Researcher: The target is a CRISPR type III-associated protein domain-containing protein from Sulfolobaceae, possibly just one domain of it. Its sequence is: MKACLFNLKFLTPNGIRIGTKIEGENTIYALKFRDKYVIPSTSWKGMFRRITESVSQSAKYIYGYHDEKESLAGAITISDSLIDAKSVVRPHVTIDRKSKTNLEKSLFSEEIVLTPVVNVKVILRGDDEIFNGWKETLRYLRDLGYFIGQGKSRGIGYIRLDDKESEYAYVSVEEKPKFRSLAEFLGTNE

The starting antibody Fv, with heavy (HC) and light (LC) chains numbered sequentially, is: VH: EVQLEESGPELVRPGTSVKISCKASGYTFTDSFIGWVKQRPGHGFEWIGDIDPGLGVITNNEKFRGKAILTADTSSSTAYMQLSSLTSEDSAVYFCARESTTNNAMDYWGQGTSVTVSS VL: DIVLTQAAFSNPVTLGASASISCRSSKSLLGRFNSNYFYWYLQKPGQSPQLLIYQISNRASGAPDRFSGSGSGTDFTLRISRVEAEDVGVYYCAQDNGYSLTFGGGTKLEIK

Backbone model:
């Protein structure tokens, strides 16, 4: 019934880590595409879904649902984010916890992408209930922030939505989008 | 067909409030914005703002922020505009209109509500 | 703010002749949101406005095909190819620059 494009800008004050361990390596490298770092759409989707599940009943309709008996395609399409920024590889020592695990870990290293901002494009199609669930998700990200990717402790991967620097548009196949401020979409008492 | 029916004329005193209604019919109320426009003789038209009735999303002309409050009730297919702290500058004809969400064209207009603020 | 300027009166025309109504923007609408957000409205005496043209040149549903819009940048024109008695009224241009929708002062079409 409605379709909107969202150009979201997130502040990332402590950098981000989006990577996977490669077998046989002691360093977790950030994911790349060619010469740029990437946040995959699936990482965005996982974060968004966790937030939406805490604030709305619409999560399965927004992100989709899959079990042995049925599946439902989600109403959301999320871009990868490409980041042109520097990184550092930082050594990390994992402290064993007596109460939870006897896991022994050696020194390892992580690549941290040093960017103050990240951007993502989102297309959402659906009814007003889907859009209200998304609206509450974005409000959560504006007011509280969240963590994306690995290494959620120590503040790395913390992001907060900048609604004043973000924008949205109602879209159609025949007209170019007219962007409005996301602050108007999210509102408080306006 | 598509119709927007506004509430009747208002004669009010300075410093009070007034609430204008705009009842929509002939289309799915939540598929379009409802826009509001002020017309005064000698001052032409001024756009006040719009609302997405389904989502409650509001865009205000900054000039009218704090003056005009836009709401909508989807169960009655009715949009509302409340004008507060009325002065003689608020005496005008106020129109609601169905406004396209993608290009902001206003293709169907209410009949207009005359508001007169007497001193 | 963007100011749209119209002459208060058109040159009087005879029935069946063509008429043009001009609208000038105080700033170029090009390079800002692709400048497609320009409109023409007609308000006949005692009536609500009606949409004639949107996105510079697209006729609204129900607008007669004798109405056409053109222009770019700062200069915009509504043309009426065969003026009829029912075309009497005040013609308003409008624009949306992404911050607010603004209207011209209106041009009254006169038939001699």
């Amino acid at each position: 019934m409605k379709a909107c494009l969202f150009n979201l800008k997130f502040l990332t004050p402590n950098g981000i880590r989006i990577g996977t361990k490669i077998e046989g390596e002691n360093t977790i490298y950030a994911l790349k595409f060619r010469d740029k770092y990437v946040i995959p759409s699936t990482s965005w989707k996982g974060m968004f879904r966790r937030i939406t599940e805490s604030v709305s009943q619409s999560a399965k309709y927004i992100y989709g649902y899959h079990d042995e008996k049925e599946s439902l395609a989600g109403a959301i399409t999320i871009s990868d984010s490409l980041i042109d920024a520097k990184s550092v590889v930082r050594p990390h020592v994992t402290i064993d916890r007596k109460s939870k695990t006897n896991l022994e870990k050696s020194l390892f290293s992580e690549e941290i992408v040093l960017t103050p901002v990240v951007n993502v494009k989102v297309i959402l199609r659906g009814d007003d209930e889907i859009f209200n669930g998304w609206k509450e998700t974005l409000r959560y990200l504006r007011d509280l922030g969240y963590f994306i990717g690995q290494g959620k402790s120590r503040g790395i991967g913390y992001i907060r939505l900048d609604d004043k620097e973000s924008e949205y548009a109602y879209v159609s196949v025949e007209e170019k989008p007219k962007f409005r401020s996301l602050a108007e979409f999210l509102g408080t008492n306006e | 067909e598509v119709q927007l029916e506004e509430s009747g004329p208002e004669l009010v005193r300075p410093g009070t409030s007034v609430k204008i209604s705009c009842k929509a019919s002939g289309y799915t109320f939540t598929d379009s914005f409802i826009g509001w426009v002020k017309q005064r003789p000698g001052h032409g038209f001024e756009w006040i703002g719009d609302i997405d009735p389904g989502l409650g999303v509001i865009t205000n002309n900054e000039k009218f922020r704090g003056k005009a409050i836009l709401t909508a009730d989807t169960s009655s297919s009715t949009a509302y505009m409340q004008l507060s702290s009325l002065t003689s500058e608020d005496s005008a004809v106020y129109f609601c209109a169905r406004e396209s969400t993608t290009n902001n064209a206003m293709d169907y207009w209410g009949q207009g509500t005359s508001v007169t603020v007497s001193s | 703010d963007i100011v749209l300027t119209q002459a208060a009166f058109s040159n009087p025309v005879t029935l069946g002749a063509s008429a043009s109504i001009s609208c000038r923007s105080s700033k170029s609408l090009l390079g800002r949101f692709n400048s497609n957000y320009f409109y023409w409205y007609l308000q006949k005496p005692g009536q609500s406005p009606q949409l004639l043209i949107y996105q510079i040149s697209n006729r609204a549903s129900g607008a007669p095909d004798r109405f056409s819009g053109s222009g770019s940048g700062t200069d915009f024109t509504l043309r009426i190819s065969r003026v009829e008695a029912e075309d009497v009224g005040v013609y308003y241009c409008a624009q949306d620059n992404g911050y607010s929708l603004t209207f011209g002062g209106g041009t009254k079409l006169e038939i001699k």

Where is the site?

Modeller: It spans the target's strand residues Lys2 and Tyr170, helical Phe131 and Phe185, and a loop bearing Glu175, Lys178 and Arg180. All structures and binding effects here are computed, not measured.

Researcher: What do HC Asn104His and LC Gln55Asn do?

Modeller: This candidate is predicted to improve binding and becomes the parent sequence. In CDR-H3, Asn104 hydrogen-bonds to target Lys178, whereas histidine lies against Lys178 and Arg180 and hydrogen-bonds to the latter. In CDR-L2, the shorter amide turns a simple contact with target Glu175 into a hydrogen bond, although HC Thr102 loses its own. Either substitution could be responsible.

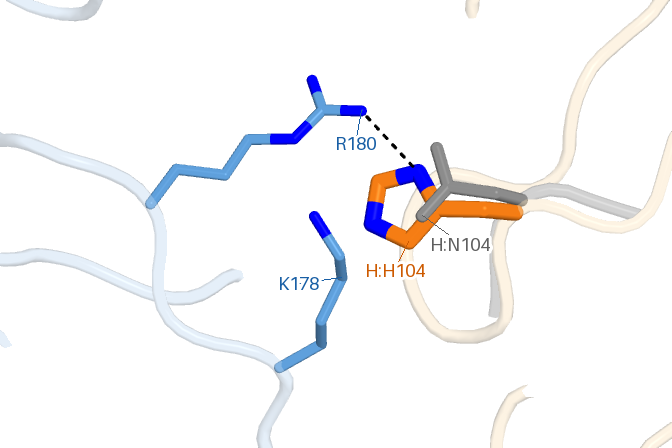
HC Asn104His beside target Lys178 and Arg180, with the old side chain gray, the new one orange and target residues blue. Each close-up shows one of several predicted models, with close polar atoms joined by dashes; a bond that most other predictions lack is treated as absent in the text.

Researcher: How about HC Leu55Phe with HC Val57Leu?

Modeller: They are predicted to impair binding severely. In the parent's CDR-H2, Leu55 rests against target Lys2, Asp128 and Phe131, and Val57 against Phe185. The candidate has no reliable placement, perhaps because two larger side chains crowd this patch.

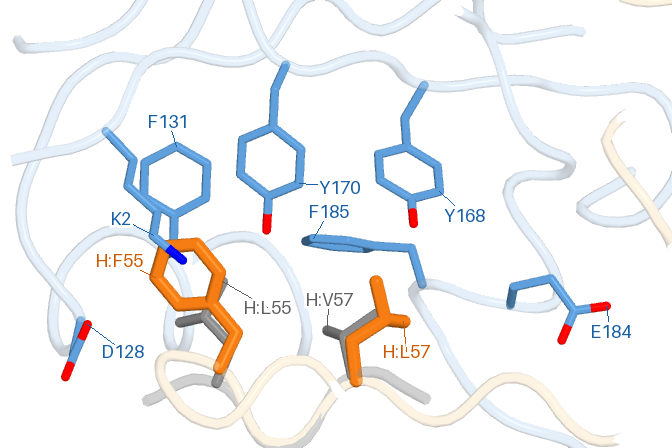
HC Leu55Phe and Val57Leu near target Asp128, Phe131 and Phe185.

Researcher: And HC Thr102Ser with LC Tyr37Arg?

Modeller: The prediction is much impaired binding. HC Thr102 touches target Tyr170 and Glu175, while LC Tyr37, in CDR-L1, hydrogen-bonds to the backbone of target Lys176 and Lys178. Losing threonine's methyl or tyrosine's ring may loosen the fit, but no dependable pose emerges to show it.

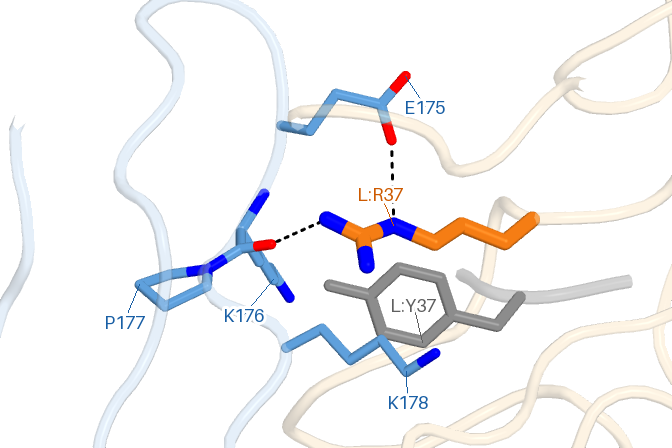
LC Tyr37Arg with target Glu175, Lys176 and Lys178.

Researcher: What follows from HC Phe33Val and HC Leu55Asp?

Modeller: Predicted binding is greatly impaired, and the docking is uncertain. Valine removes the CDR-H1 ring that meets target Tyr170. Aspartate would put a negative charge where leucine touches target Asp128 and Phe131, plausibly a poor match for both.

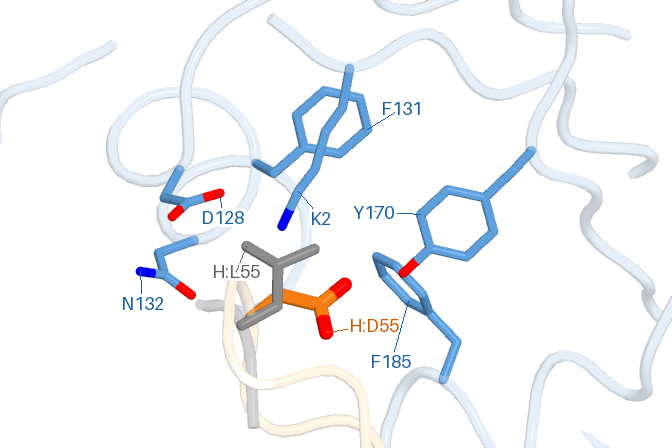
HC Leu55Asp, overlaid on the parent's pose, near target Asp128 and Phe131.

Researcher: Suppose the substitutions are HC Asp52Tyr and HC Leu55Ile?

Modeller: These are expected to impair binding sharply. HC Asp52 forms a salt bridge with target Lys2 and a hydrogen bond with Tyr170. Tyrosine gives up that charge, and isoleucine branches closer to the backbone than leucine. Either might explain why the complex cannot be modelled with confidence.

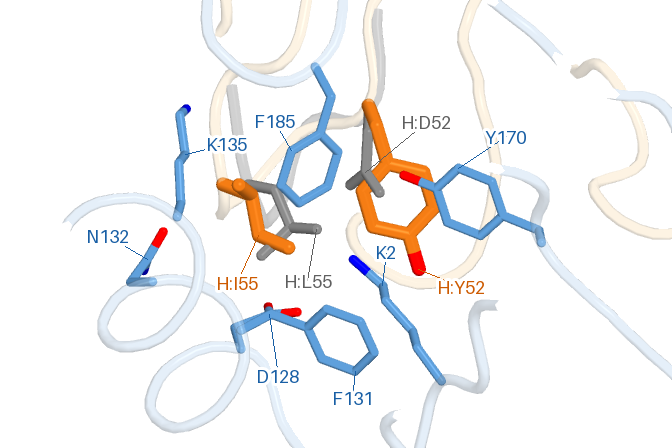
HC Asp52Tyr and Leu55Ile, overlaid on the parent's pose, near target Lys2, Phe131 and Tyr170.

Researcher: What about HC Val57Thr with LC Asn55Asp?

Modeller: The pair is predicted to impair binding. The antibody docks differently, with HC residue 57 leaving target Phe185 and only grazing Lys36, and LC Asp55 finding no lasting partner. Threonine is more polar than valine, and aspartate may be repelled by target Glu175, to which asparagine hydrogen-bonds.

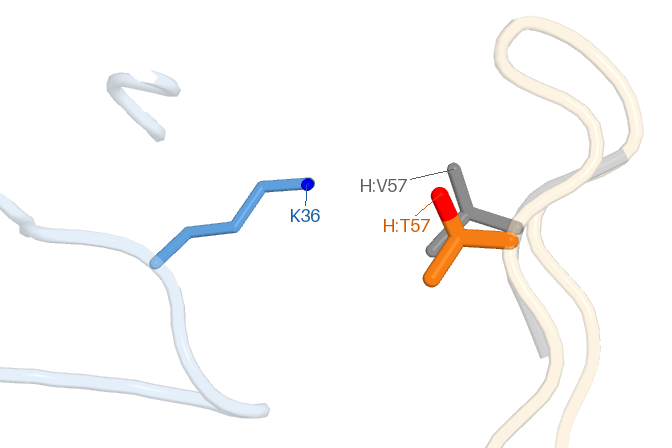
HC Val57Thr near target Lys36, with the parent overlaid on the candidate's pose.

Researcher: How do HC Ile58Tyr and HC Thr102Trp fare?

Modeller: Binding is impaired in the prediction. Position 58 only brushes target Glu184 either way. Tryptophan extends threonine's contacts to target Val171 and Ser172, but HC Asn103 loses its hydrogen bond to Glu175, and HC Thr59 and His104 stop packing against Arg180. The added bulk may unsettle its neighbours.

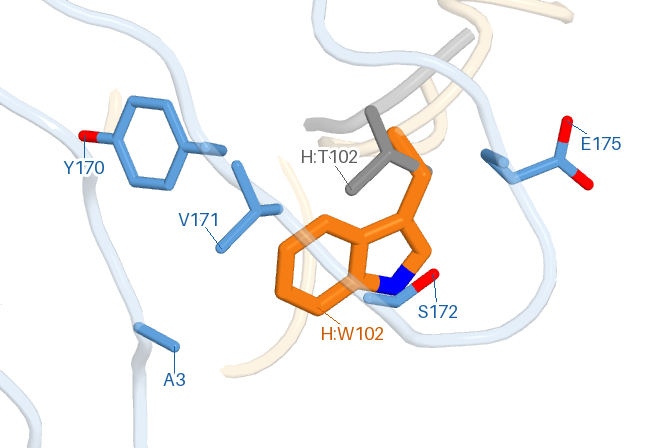
HC Thr102Trp beside target Tyr170, Val171, Ser172 and Glu175.

Researcher: And HC Thr59Ser with HC Thr101Phe?

Modeller: Together they are predicted to improve binding, so both enter the parent sequence. In CDR-H2, serine keeps threonine's hydrogen bond to target Arg180 and trades packing against Glu184 for another hydrogen bond. In CDR-H3, phenylalanine retains the contact with target Tyr170 and also reaches Lys2. A ring may suit that aromatic face and lysine's hydrocarbon stem, though the two contributions cannot be separated.

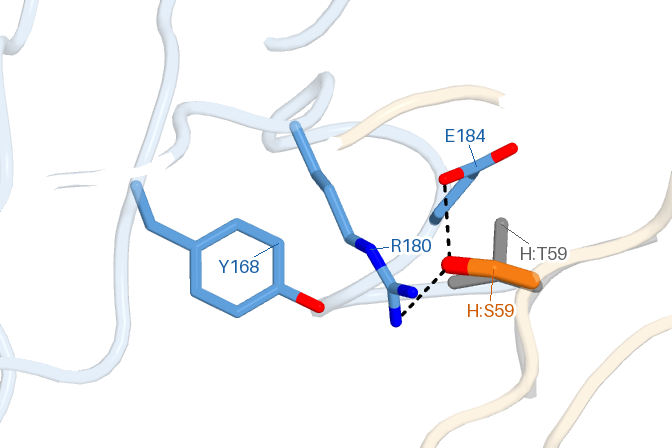
HC Thr59Ser with target Tyr168, Arg180 and Glu184.

Researcher: What is the effect of HC Leu55Asn and HC Val57Met?

Modeller: They should impair binding heavily, according to the prediction, which finds no trustworthy pose. Asparagine puts a polar amide where leucine meets target Phe131, and methionine may be too long for valine's place against Phe185.

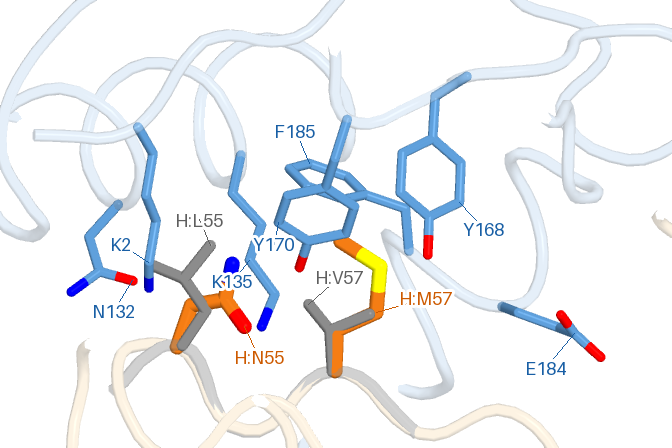
HC Leu55Asn and Val57Met, overlaid on the parent's pose, near target Lys135, Tyr170 and Phe185.

Researcher: How about HC Gly54Trp with HC Leu55Ser?

Modeller: A large impairment of binding is predicted, with the antibody's position unresolved. HC Gly54 skims target Lys2, Asp128 and Asn132, where tryptophan may not fit. Serine also removes most of the nonpolar surface that leucine offers target Phe131.

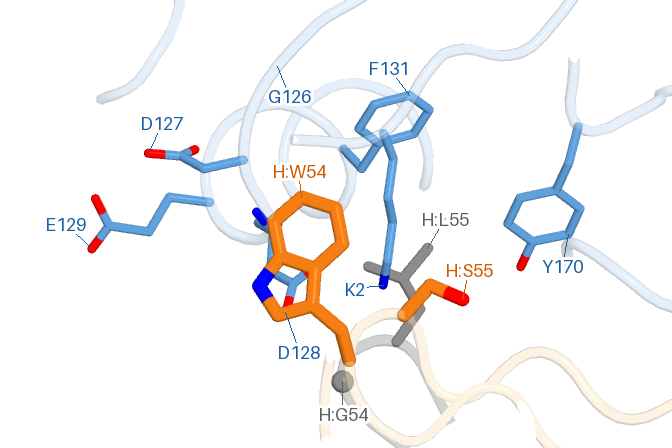
HC Gly54Trp and Leu55Ser, overlaid on the parent's pose, near target Lys2, Asp128 and Phe131.

Researcher: What happens with HC Gly54Lys and HC Phe101Tyr?

Modeller: This candidate is predicted to impair binding markedly and yields no convincing complex. Lysine replaces glycine with a long, positive side chain near target Lys2, while tyrosine adds a hydroxyl to the ring touching Lys2 and Tyr170. Crowding or repulsion is possible, but unconfirmed.

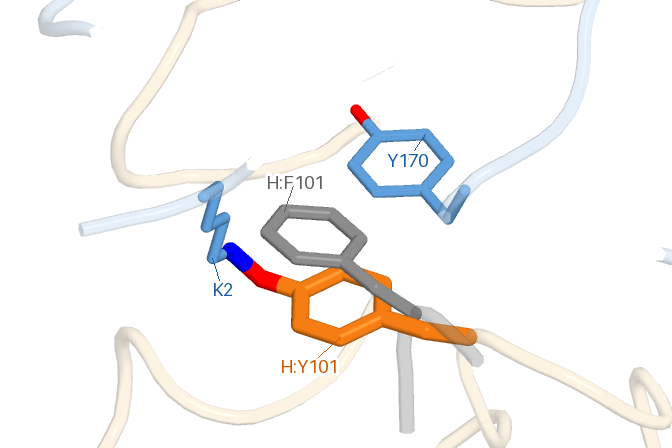
HC Phe101Tyr with target Lys2 and Tyr170.

Researcher: And HC Glu99Leu with LC Tyr99Asp?

Modeller: Computed binding is severely impaired. Leucine cannot keep the CDR-H3 glutamate's salt bridge with target Arg180, and in a different pose it meets target Phe33. LC residue 99, in CDR-L3, goes from no consistent contact to grazing target Arg34. The lost charge pair is the likelier cause.

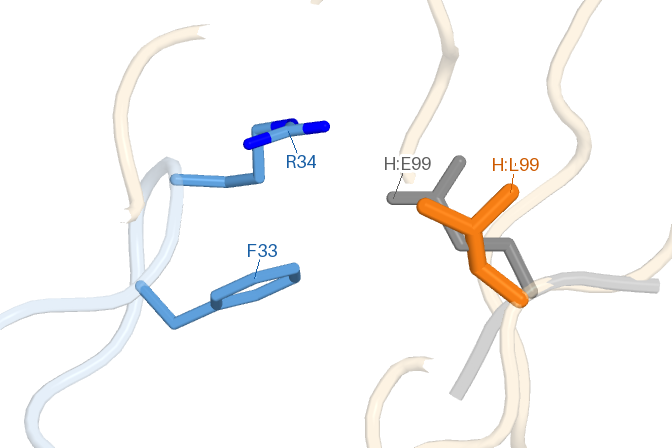
HC Glu99Leu near target Phe33 and Arg34, with the parent overlaid on the candidate's pose.

Researcher: What do HC Leu55Met and LC Tyr37Lys give?

Modeller: They are predicted to improve binding greatly, and this candidate becomes the parent sequence. Methionine keeps leucine's contact with target Phe131 and its backbone hydrogen bond to Lys135, but leaves Asp128 for Tyr170 and Phe185. Its flexible, unbranched chain seems suited to these three rings. Lysine gives up tyrosine's packing against target Lys178, retains the hydrogen bond to Lys176's backbone and adds a salt bridge with Glu175. LC Gly98 also gains a backbone hydrogen bond to target Lys178. Neither substitution is tested alone.

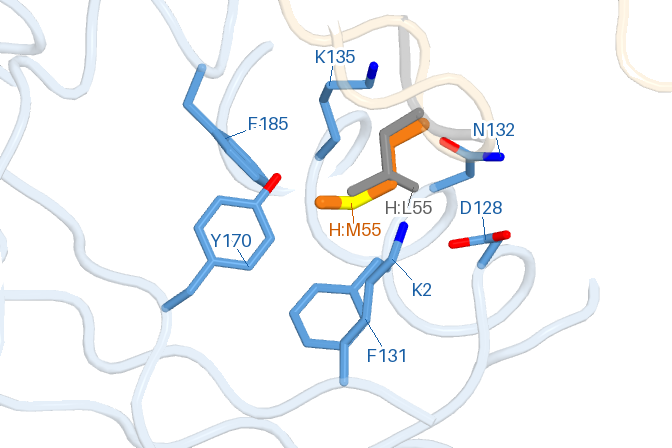
HC Leu55Met among target Phe131, Lys135, Tyr170 and Phe185.

Researcher: How do HC Thr102Ala and LC Asp96Glu compare?

Modeller: The pair is expected to impair binding substantially. Alanine still touches target Glu175 but loses threonine's contacts with Tyr170 and Val171. In CDR-L3, glutamate touches target Lys178 without aspartate's salt bridge, suggesting that length matters as well as charge. New hydrogen bonds to target Arg180 apparently do not compensate.

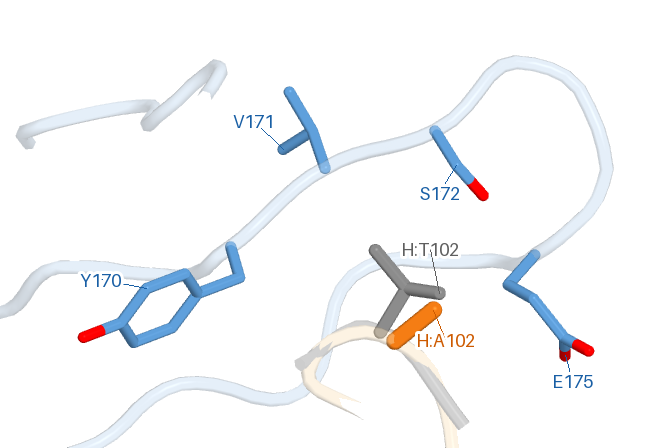
HC Thr102Ala beside target Tyr170, Val171 and Glu175.

Researcher: What about HC Gly54Ala with LC Tyr99Arg?

Modeller: Predicted binding is strongly impaired. Alanine, like glycine, only skims target Lys2 and Asp128, and no longer reaches Asn132. Arginine loses tyrosine's faint contact with target Lys178, and neighbouring LC Gly98 loses its hydrogen bond there. These small changes do not fully explain so large an effect.

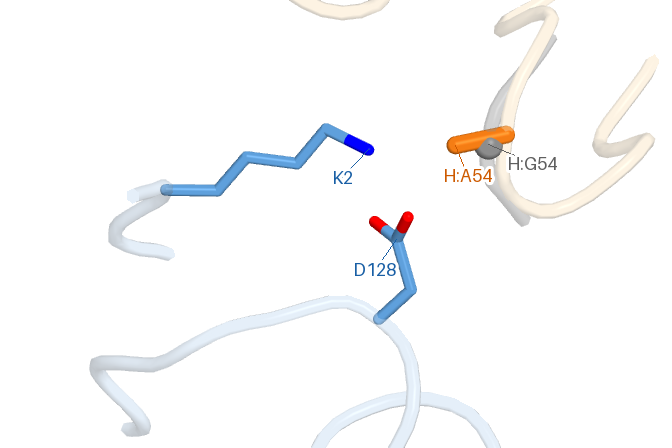
HC Gly54Ala near target Lys2 and Asp128.

Researcher: And HC Phe101Tyr with HC Thr102Ile?

Modeller: They are predicted to impair binding considerably. Both keep the old contacts, with tyrosine adding a hydrogen bond to target Lys2 and isoleucine reaching Ser172. Target Arg180 gains contacts too, while LC Gly98 loses its bond to Lys178. The contacts leave this outcome largely unexplained.

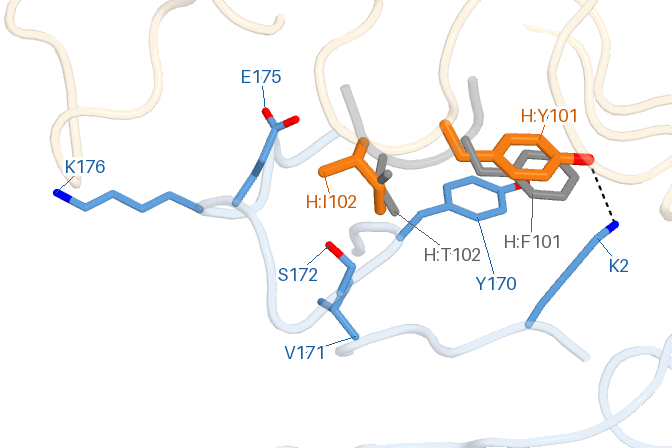
HC Phe101Tyr and Thr102Ile with target Lys2, Tyr170, Ser172 and Glu175.

Researcher: Which design is best overall?

Modeller: It is the one carrying HC Leu55Met, Thr59Ser, Thr101Phe and Asn104His with LC Tyr37Lys and Gln55Asn. It is predicted to improve binding greatly over the start, with a confidently modelled interface. Its sequence is: VH: EVQLEESGPELVRPGTSVKISCKASGYTFTDSFIGWVKQRPGHGFEWIGDIDPGMGVISNNEKFRGKAILTADTSSSTAYMQLSSLTSEDSAVYFCARESFTNHAMDYWGQGTSVTVSS VL: DIVLTQAAFSNPVTLGASASISCRSSKSLLGRFNSNKFYWYLQKPGQSPQLLIYNISNRASGAPDRFSGSGSGTDFTLRISRVEAEDVGVYYCAQDNGYSLTFGGGTKLEIK

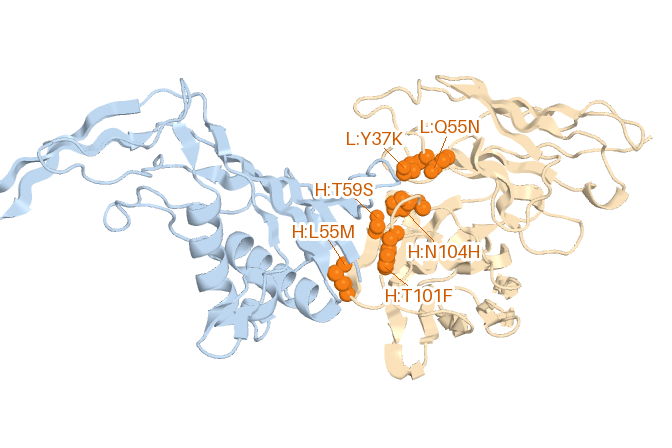
The whole final complex, with the target pale blue, the binder pale orange and side chains that differ from the start as orange spheres.

Researcher: So what does this target want from a binder?

Modeller: The predictions favor nonpolar cover for the target's aromatic patch: flexible HC Met55 against Phe131, Tyr170 and Phe185, compact HC Val57 against Phe185, and HC Phe33, Phe101 and Thr102 around Tyr170.

They also favor matched charges around it. HC Asp52 pairs with target Lys2, HC Asp50 and Glu99 with Arg180, LC Asp96 with Lys178, and LC Arg32 with Glu167. Target Glu175 takes a positive partner in LC Lys37 and neutral amides in HC Asn103 and LC Asn55. HC Ser59 offers a hydroxyl to target Glu184, and HC His104 rests against Lys178.

Because substitutions come in pairs, the cautions are tentative. The predictions disfavor any side chain tried at HC Gly54, polar residues, isoleucine or phenylalanine at HC 55, tyrosine at HC 101, and the replacements tried for HC Val57 and Thr102. They also argue against placing an acid beside target Glu175, or disturbing the acidic partners of target Lys2, Lys178 and Arg180.